Variants of a minibinder against a bacterial DUF559 domain-containing protein

Target, a bacterial DUF559 domain-containing protein: MAWKYEKPQLKNMARSLRSNMTDAERKLWSELRGKKINNLQFYRQRPIGRYIVDFYCPKKNLVIEIDGGQHYEDMAIKLDEKRTNYLKEEFNLRILRFTNLEVLKNIEGVIIRLIEETK

Starting binder: MNKNKSWKERYEELIKELKKIAKEDPEFAKFQIEFLKFGQSEEEMLRILDLLEDQAEDLLKVIKKEKQ

A model of the two together, with the target as the first chain:
């Protein structure tokens, strides 16, 4: 099945790609890669519309984002809502958000949640 | 793996690898080939290649284990 974003809408989308993962991103990716969750393929750093999302599973229409990095304080809550509404309404995607601390200090709970949400 | 390869050589090699993967997982290959079209400079293409080569290696390991 082709991805829902047929053509790049944002120039320089590849320039927004980070060469380094945060510690939380690295920890979660180690659990997602290799189809470890319900035998589903996850992709990281994927452009969808005008955004690059942290993790994406097309078969479940699911985006996973890790919030609470240095950029996501109270002002970031409103930006997250706009981003979430765009992805839901334009691409029919479901968004799961975890904080850095959840991933770093309770990865087992995150994985249990992901297994449930991707049945 | 080959530090002396140009990004163009890495691009062509990844395309060949993704076409082989397409026989086992056509959606993965199509999705990654489409992403390769995003690069607009050598720097951007190198970042994309790093990402996609790593994910292709992961999938190849899964495919090999499933055949055993």
């Amino acid at each position: 099945m082709a991805w829902k974003y047929e053509k790049p809408q944002l120039k320089n989308m590849a320039r927004s790609l980070r060469s380094n993962m945060t510690d939380a991103e690295r920890k979660l990716w180690s659990e997602l890669r290799g189809k470890k969750i319900n035998n589903l393929q996850f992709y990281r750093q994927r452009p969808i519309g005008r955004y690059i999302v942290d993790f994406y599973c097309p078969k479940k229409n699911l985006v996973i984002e890790i919030d609470g990095g240095q950029h996501y304080e109270d002002m970031a809550i409103k930006l997250d809502e706009k981003r979430t509404n765009y992805l839901k309404e334009e691409f029919n995607l479901r968004i799961l958000r975890f904080t850095n601390l959840e991933v770093l200090k309770n990865i087992e709970g995150v994985i249990i949640r992901l297994i449930e949400e991707t049945k | 793996m080959n530090k002396n390869k140009s990004w163009k050589e890495r691009y062509e090699e990844l395309i060949k690898e993704l076409k082989k993967i397409a026989k086992e997982d056509p959606e993965f290959a199509k999705f990654q080939i489409e992403f390769l079209k995003f690069g607009q400079s050598e720097e951007e293409m190198l970042r994309i290649l790093d990402l996609l080569e790593d994910q292709a290696e992961d999938l190849l390991k899964v495919i090999k284990k499933e055949k055993q």

Every structure and outcome here comes from computed predictions of the interface, and none from measurement.

The first mutant, F38V+E66L, was predicted to be damaging relative to the starting binder, which remained the template. In binder helix 2, F38 had rested against target W3, Y5, M13 and P47, whereas the smaller valine reached only M13. In helix 3, E66 had merely grazed target N39 and leucine found no steady partner, so the lost ring was the likelier cause.

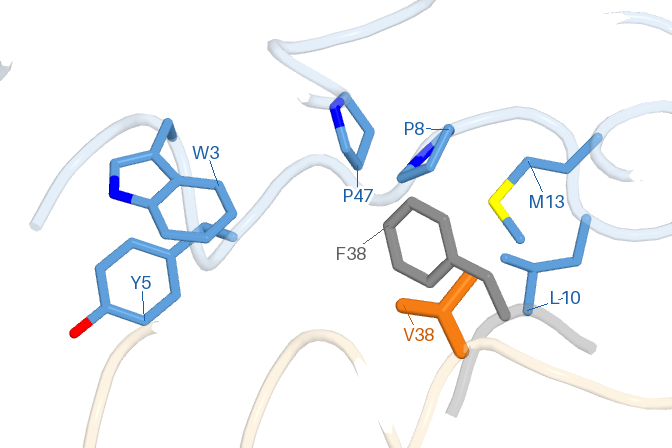
F38V beside target W3, Y5, M13 and P47, with the old side chain gray, the new one orange and target residues blue. Dashes in these pictures mark polar contacts in a single prediction; the text goes by what most predictions agree on, which may be fewer bonds.

F28Q+L51D was predicted to be severely damaging. Binder F28 in helix 2 had lain against target Q41 and Y43, and L51 in helix 3 against target R44. The mutant could not be placed confidently, perhaps because both hydrophobic side chains had become polar.

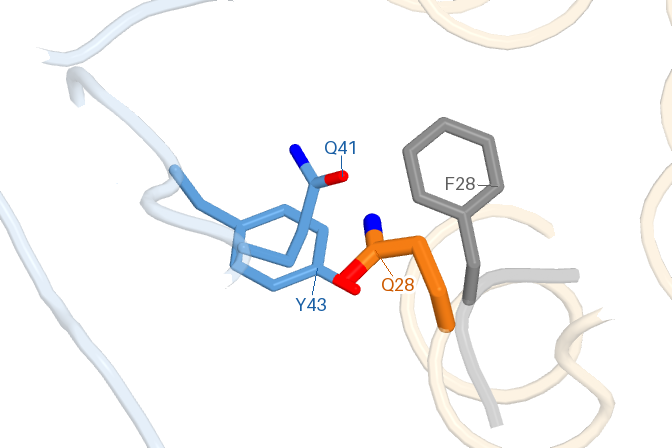
F28Q overlaid on the template's pose, near target Q41 and Y43.

For Q32A+Q55E, the prediction was heavy damage, with no reliable pose. Alanine could not supply the hydrogen bond from binder Q32 to target R46, and offered less surface to target Y43. Binder Q55 had only brushed that region. Neither edit could be blamed separately.

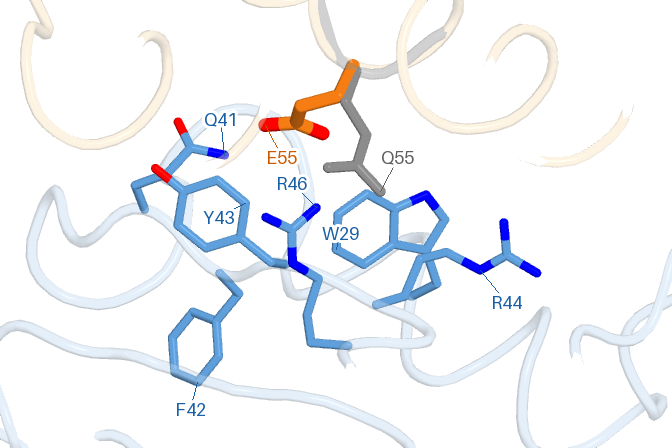
Q55E overlaid on the template's pose, near target W29, Y43, R44 and R46.

F38L+D58E came out as highly damaging, and its placement was uncertain. Leucine kept position 38 hydrophobic but lacked the flat ring. In helix 3, D58 had formed a salt bridge with target R33, and glutamate kept the charge while lengthening the side chain. Shape may have mattered at either site.

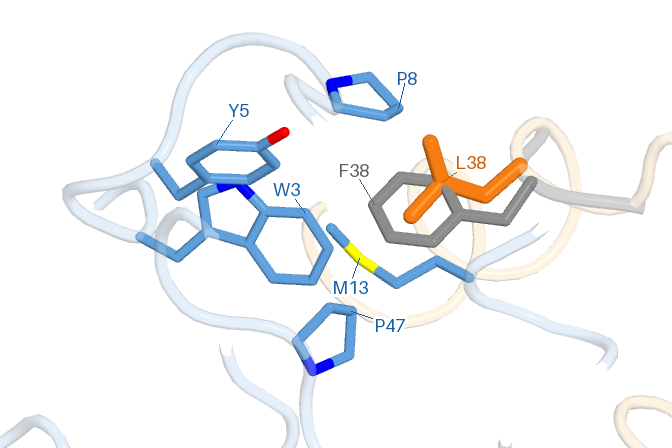
F38L overlaid on the template's pose, among target W3, Y5, M13 and P47.

E27M+L59E was predicted to be very damaging. Binder E27 had only skimmed target K59, and binder L59 target K35 and Q41, so the contacts did not explain why a dependable pose was lost.

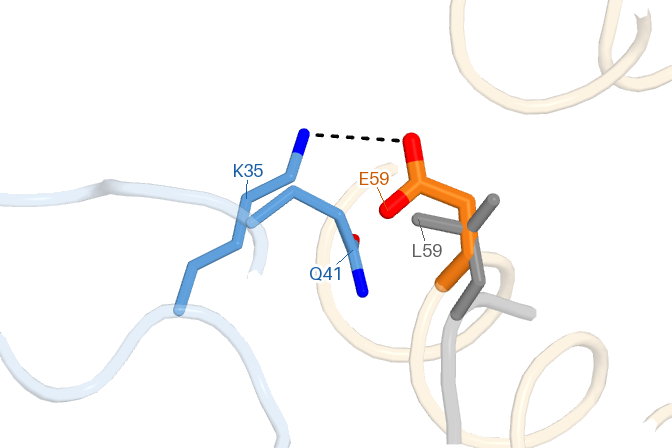
L59E beside target K35 and Q41.

F31L+Q32A was computed to be strongly damaging. In helix 2, F31 had nestled among target W3, Y43, R46 and Y56. The mutant had no convincing pose, possibly because target R46 was deprived of both this ring and its hydrogen bond with binder Q32.

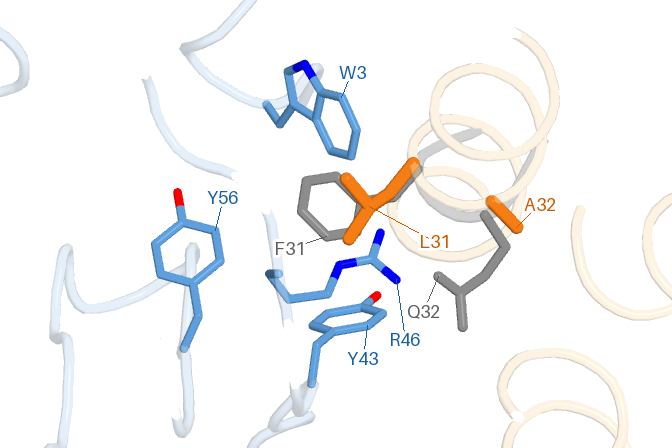
F31L+Q32A overlaid on the template's pose, with target W3, Y43, R46 and Y56.

With K30E+D58E, the predicted damage was large and the pose unresolved. Binder K30 had no lasting target contact, which cast suspicion on altering the D58 salt bridge to target R33. However, reversing a charge at position 30 could also have disturbed the binder itself.

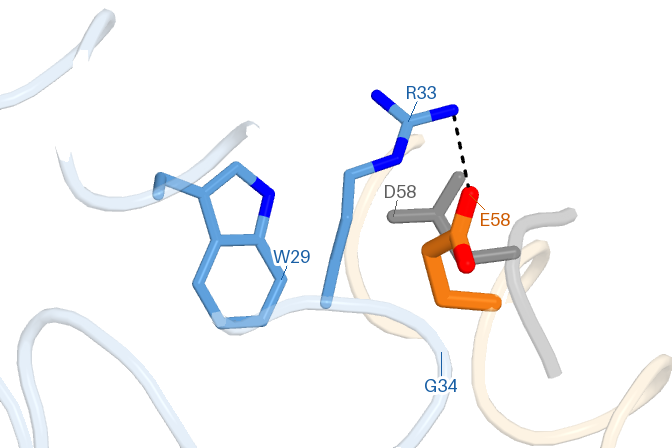
D58E near target W29, R33 and G34.

D25Q+F35I was predicted to be severely damaging. Binder D25, in a loop, had paired with target K35, while F35 in helix 2 had pressed against target W3, L17, R46 and P47. Removing the charge, the ring or both could explain why no clear pose emerged.

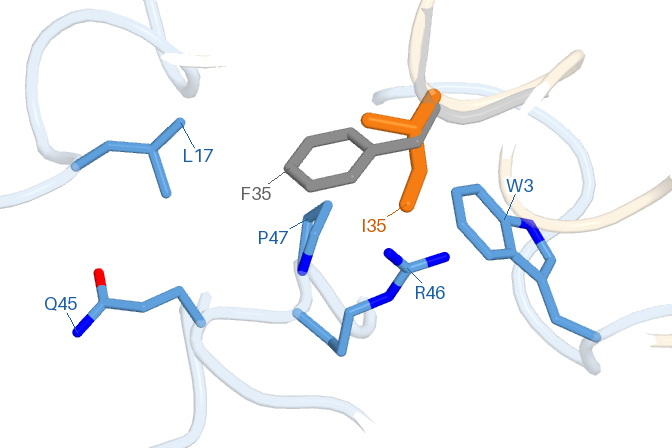
F35I overlaid on the template's pose, among target W3, L17, R46 and P47.

L51I+D54E was predicted to be advantageous and became the template. In helix 3, isoleucine kept the contact with target R44 and added Q45. Binder D54 had formed a salt bridge with target R33, and glutamate retained it while also pairing with target R44 and hydrogen-bonding to W29. Its extra methylene plausibly brought these partners within reach, although neither edit was tested alone. Nearby, binder D50 settled against target S19, and binder Q55 against target Y43.

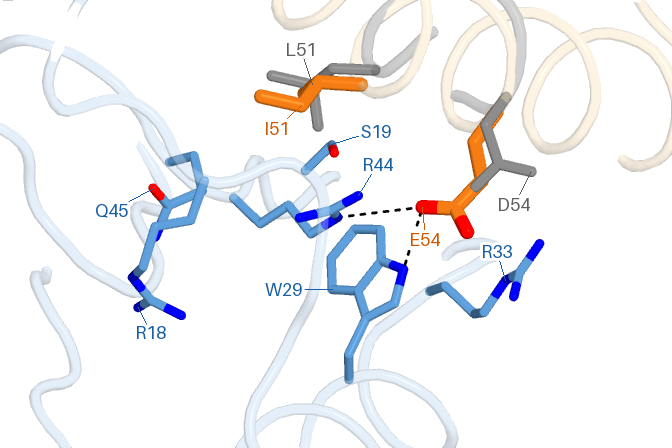
L51I+D54E with target W29, R33, R44 and Q45.

Against this template, F31A+Q32S was predicted to be highly damaging. Binder F31 had contacted target Y43, R46 and Y56, and both its backbone and the neighboring Q32 had hydrogen-bonded to that arginine. The mutant lacked a trustworthy pose, probably because such short side chains could not cover the patch.

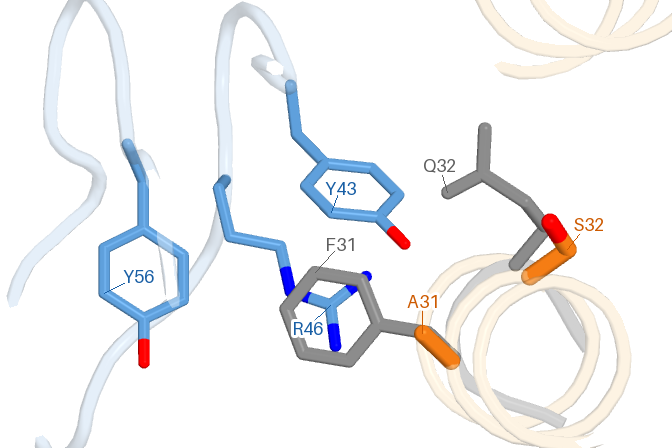
F31A+Q32S beside target Y43, R46 and Y56.

R47E+D58W came out as very damaging, with no settled placement. In helix 3, R47 had hydrogen-bonded to the backbone of target R15 and leaned on target L17. Glutamate cannot donate hydrogen bonds as arginine does, and tryptophan at 58 offered bulk in place of a charge complementary to target R33.

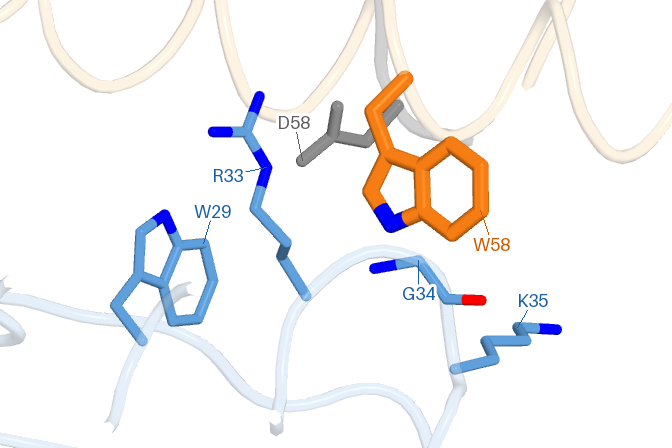
D58W overlaid on the template's pose, near target W29, R33, G34 and K35.

Q55E+E66D was predicted to be strongly advantageous, and both edits joined the template. Like the glutamine before it, binder E55 lay against target W29 and Y43, but it added a hydrogen bond to the target's R44 backbone and a salt bridge to its R46. Meanwhile, binder Q32 gave up its packing against target Y43 and its hydrogen bond to R46. Since D66 had no steady partner, the new charge at 55 was the likelier source of the gain. Q55E had fared badly alongside Q32A on the earlier template, so the accompanying residues evidently mattered.

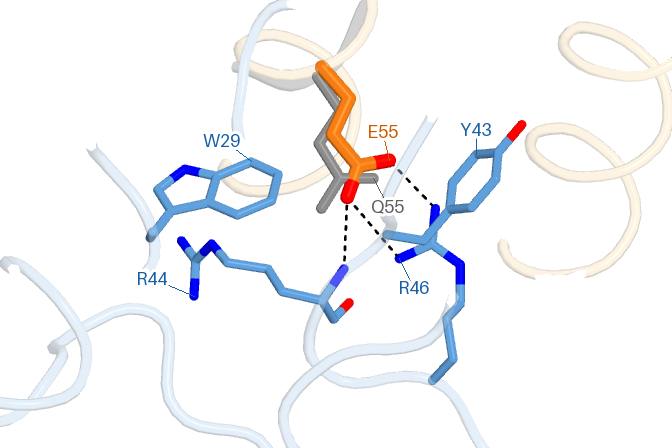
Q55E among target W29, Y43, R44 and R46.

For F38V+E54M, the computed outcome was severe damage. Binder F38 had by now been sitting among target Y5, L10, M13, P47 and I52, whereas valine met only Y5 and A14. Methionine at 54 still touched target R33, but lost the salt bridges and the hydrogen bond to target W29. Binder Q32 regained its bond to target R46, while binder R47 lost one to the backbone of target L17.

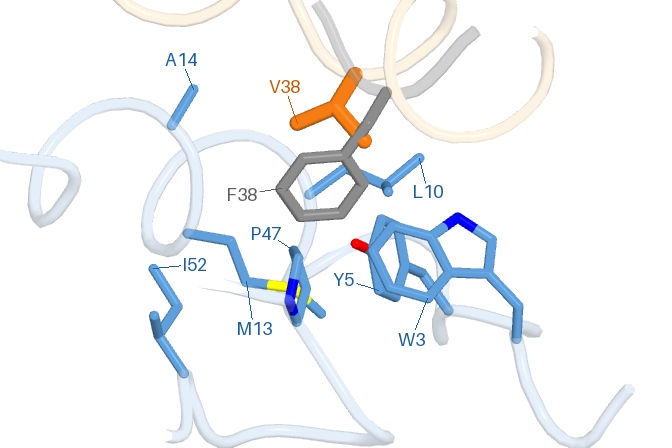
F38V near target Y5, L10, M13, A14, P47 and I52.

Q32W+E55D was predicted to be highly damaging and yielded no reliable pose. Aspartate kept the charge at 55 but may have been too short to engage both target R46 and the R44 backbone. Tryptophan could also have crowded a site where binder Q32 had only grazed target R46.

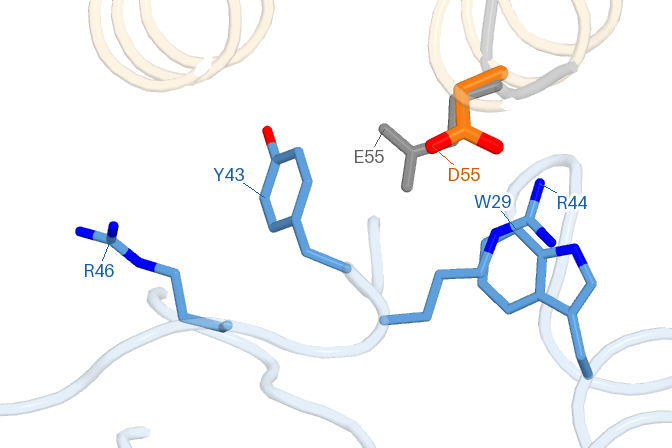
E55D with target W29, Y43, R44 and R46.

F28V+E44F also registered as strongly damaging. Where binder F28 had covered target Q41 and Y43, valine scarcely reached Y43. Position 44 in helix 3 touched target A14 both before and after. Binder E55 lost contact with target W29 and the R44 backbone, and binder D58 no longer lay snugly against target R33, suggesting that the disturbance had spread along helix 3.

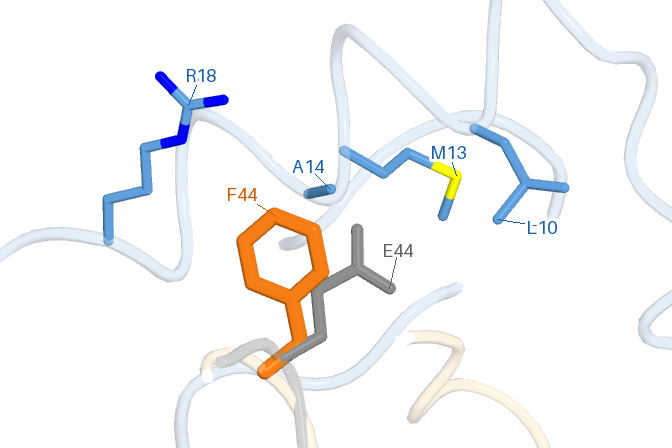
E44F near target L10, M13, A14 and R18.

Q40L+E54Y was predicted to do heavy damage, leaving the pose in doubt. Binder Q40, in a loop, had hardly met target L10. The more plausible cause was at 54, where a bulky, neutral tyrosine could not replace the salt bridges to target R33 and R44.

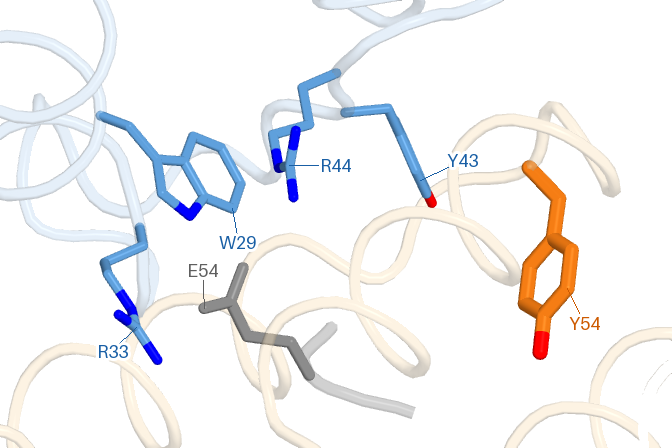
E54Y overlaid on the template's pose, beside target W29, R33, Y43 and R44.

F35Q+E44P was computed to be very damaging and could not be positioned with confidence. A polar amide replaced the binder ring that had rested on target L17, R46 and P47. Proline, which lacks a backbone amide hydrogen, may also have distorted helix 3 where E44 had met target A14.

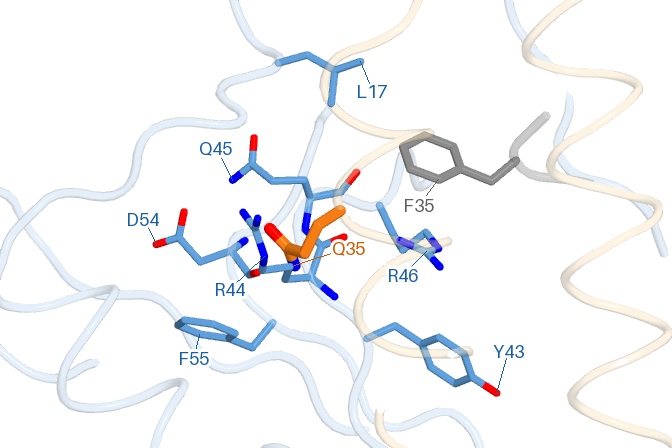
F35Q overlaid on the template's pose, near target L17, Y43, R44, Q45 and R46.

Q32S+F38L came out as severely damaging. Serine lost the faint contact with target R46. Leucine still touched target Y5, M13 and P47 but missed L10 and I52, and binder I48 parted from target L17. As with valine, a smaller hydrophobic side chain at 38 seemed a poor substitute for the ring.

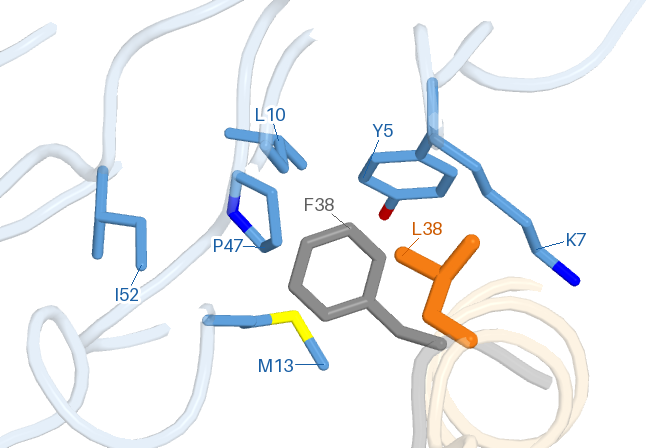
F38L among target Y5, L10, M13, P47 and I52.

D50N+E55K was predicted to be strongly damaging, with no credible pose. Asparagine removed a charge from the binder position beside target S19. Lysine reversed the charge that had paired with target R46, making repulsion a likely contributor.

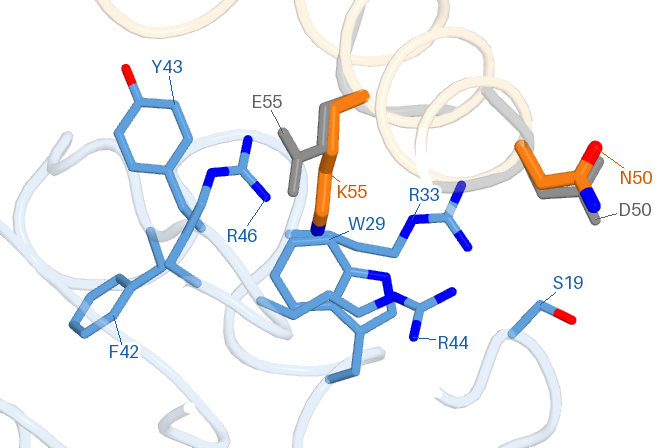
D50N+E55K overlaid on the template's pose, with target S19, W29, Y43, R44 and R46.

The best design overall carried L51I+D54E+Q55E+E66D. It ranked far above the starting binder, and its interface was predicted with confidence.

Its sequence: MNKNKSWKERYEELIKELKKIAKEDPEFAKFQIEFLKFGQSEEEMLRILDILEEEAEDLLKVIKKDKQ

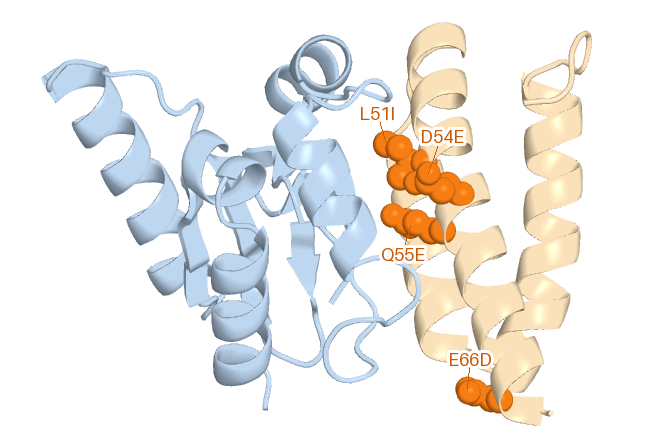
The whole final complex, with the target pale blue, the binder pale orange and the side chains that differ from the start as orange spheres.

Against this target, the predictions favored an aromatic face on binder helix 2. F28 covered target Q41 and Y43, F31 met target Y43, R46 and Y56, F35 lay on target L17, R46 and P47, and F38 occupied the target patch formed by Y5, L10, M13, P47 and I52.

On helix 3, they favored acidic side chains matched to the target's arginines: E54 for target R33 and R44, with a hydrogen bond to W29, E55 for target R46 and the R44 backbone, and the shorter D58 for target R33. Binder I51 added packing against target R44 and Q45, and binder E44, R47, I48, D50 and V62 completed the interface. D66 was carried along without an evident role.

The predictions disfavored mutants that replaced the phenylalanines with smaller or polar residues, or that neutralized or reversed those acids. Even mutants that preserved charge through E55D or D58E fared badly, suggesting that length mattered too. Because every mutant combined two edits, these preferences at single positions remained inferences.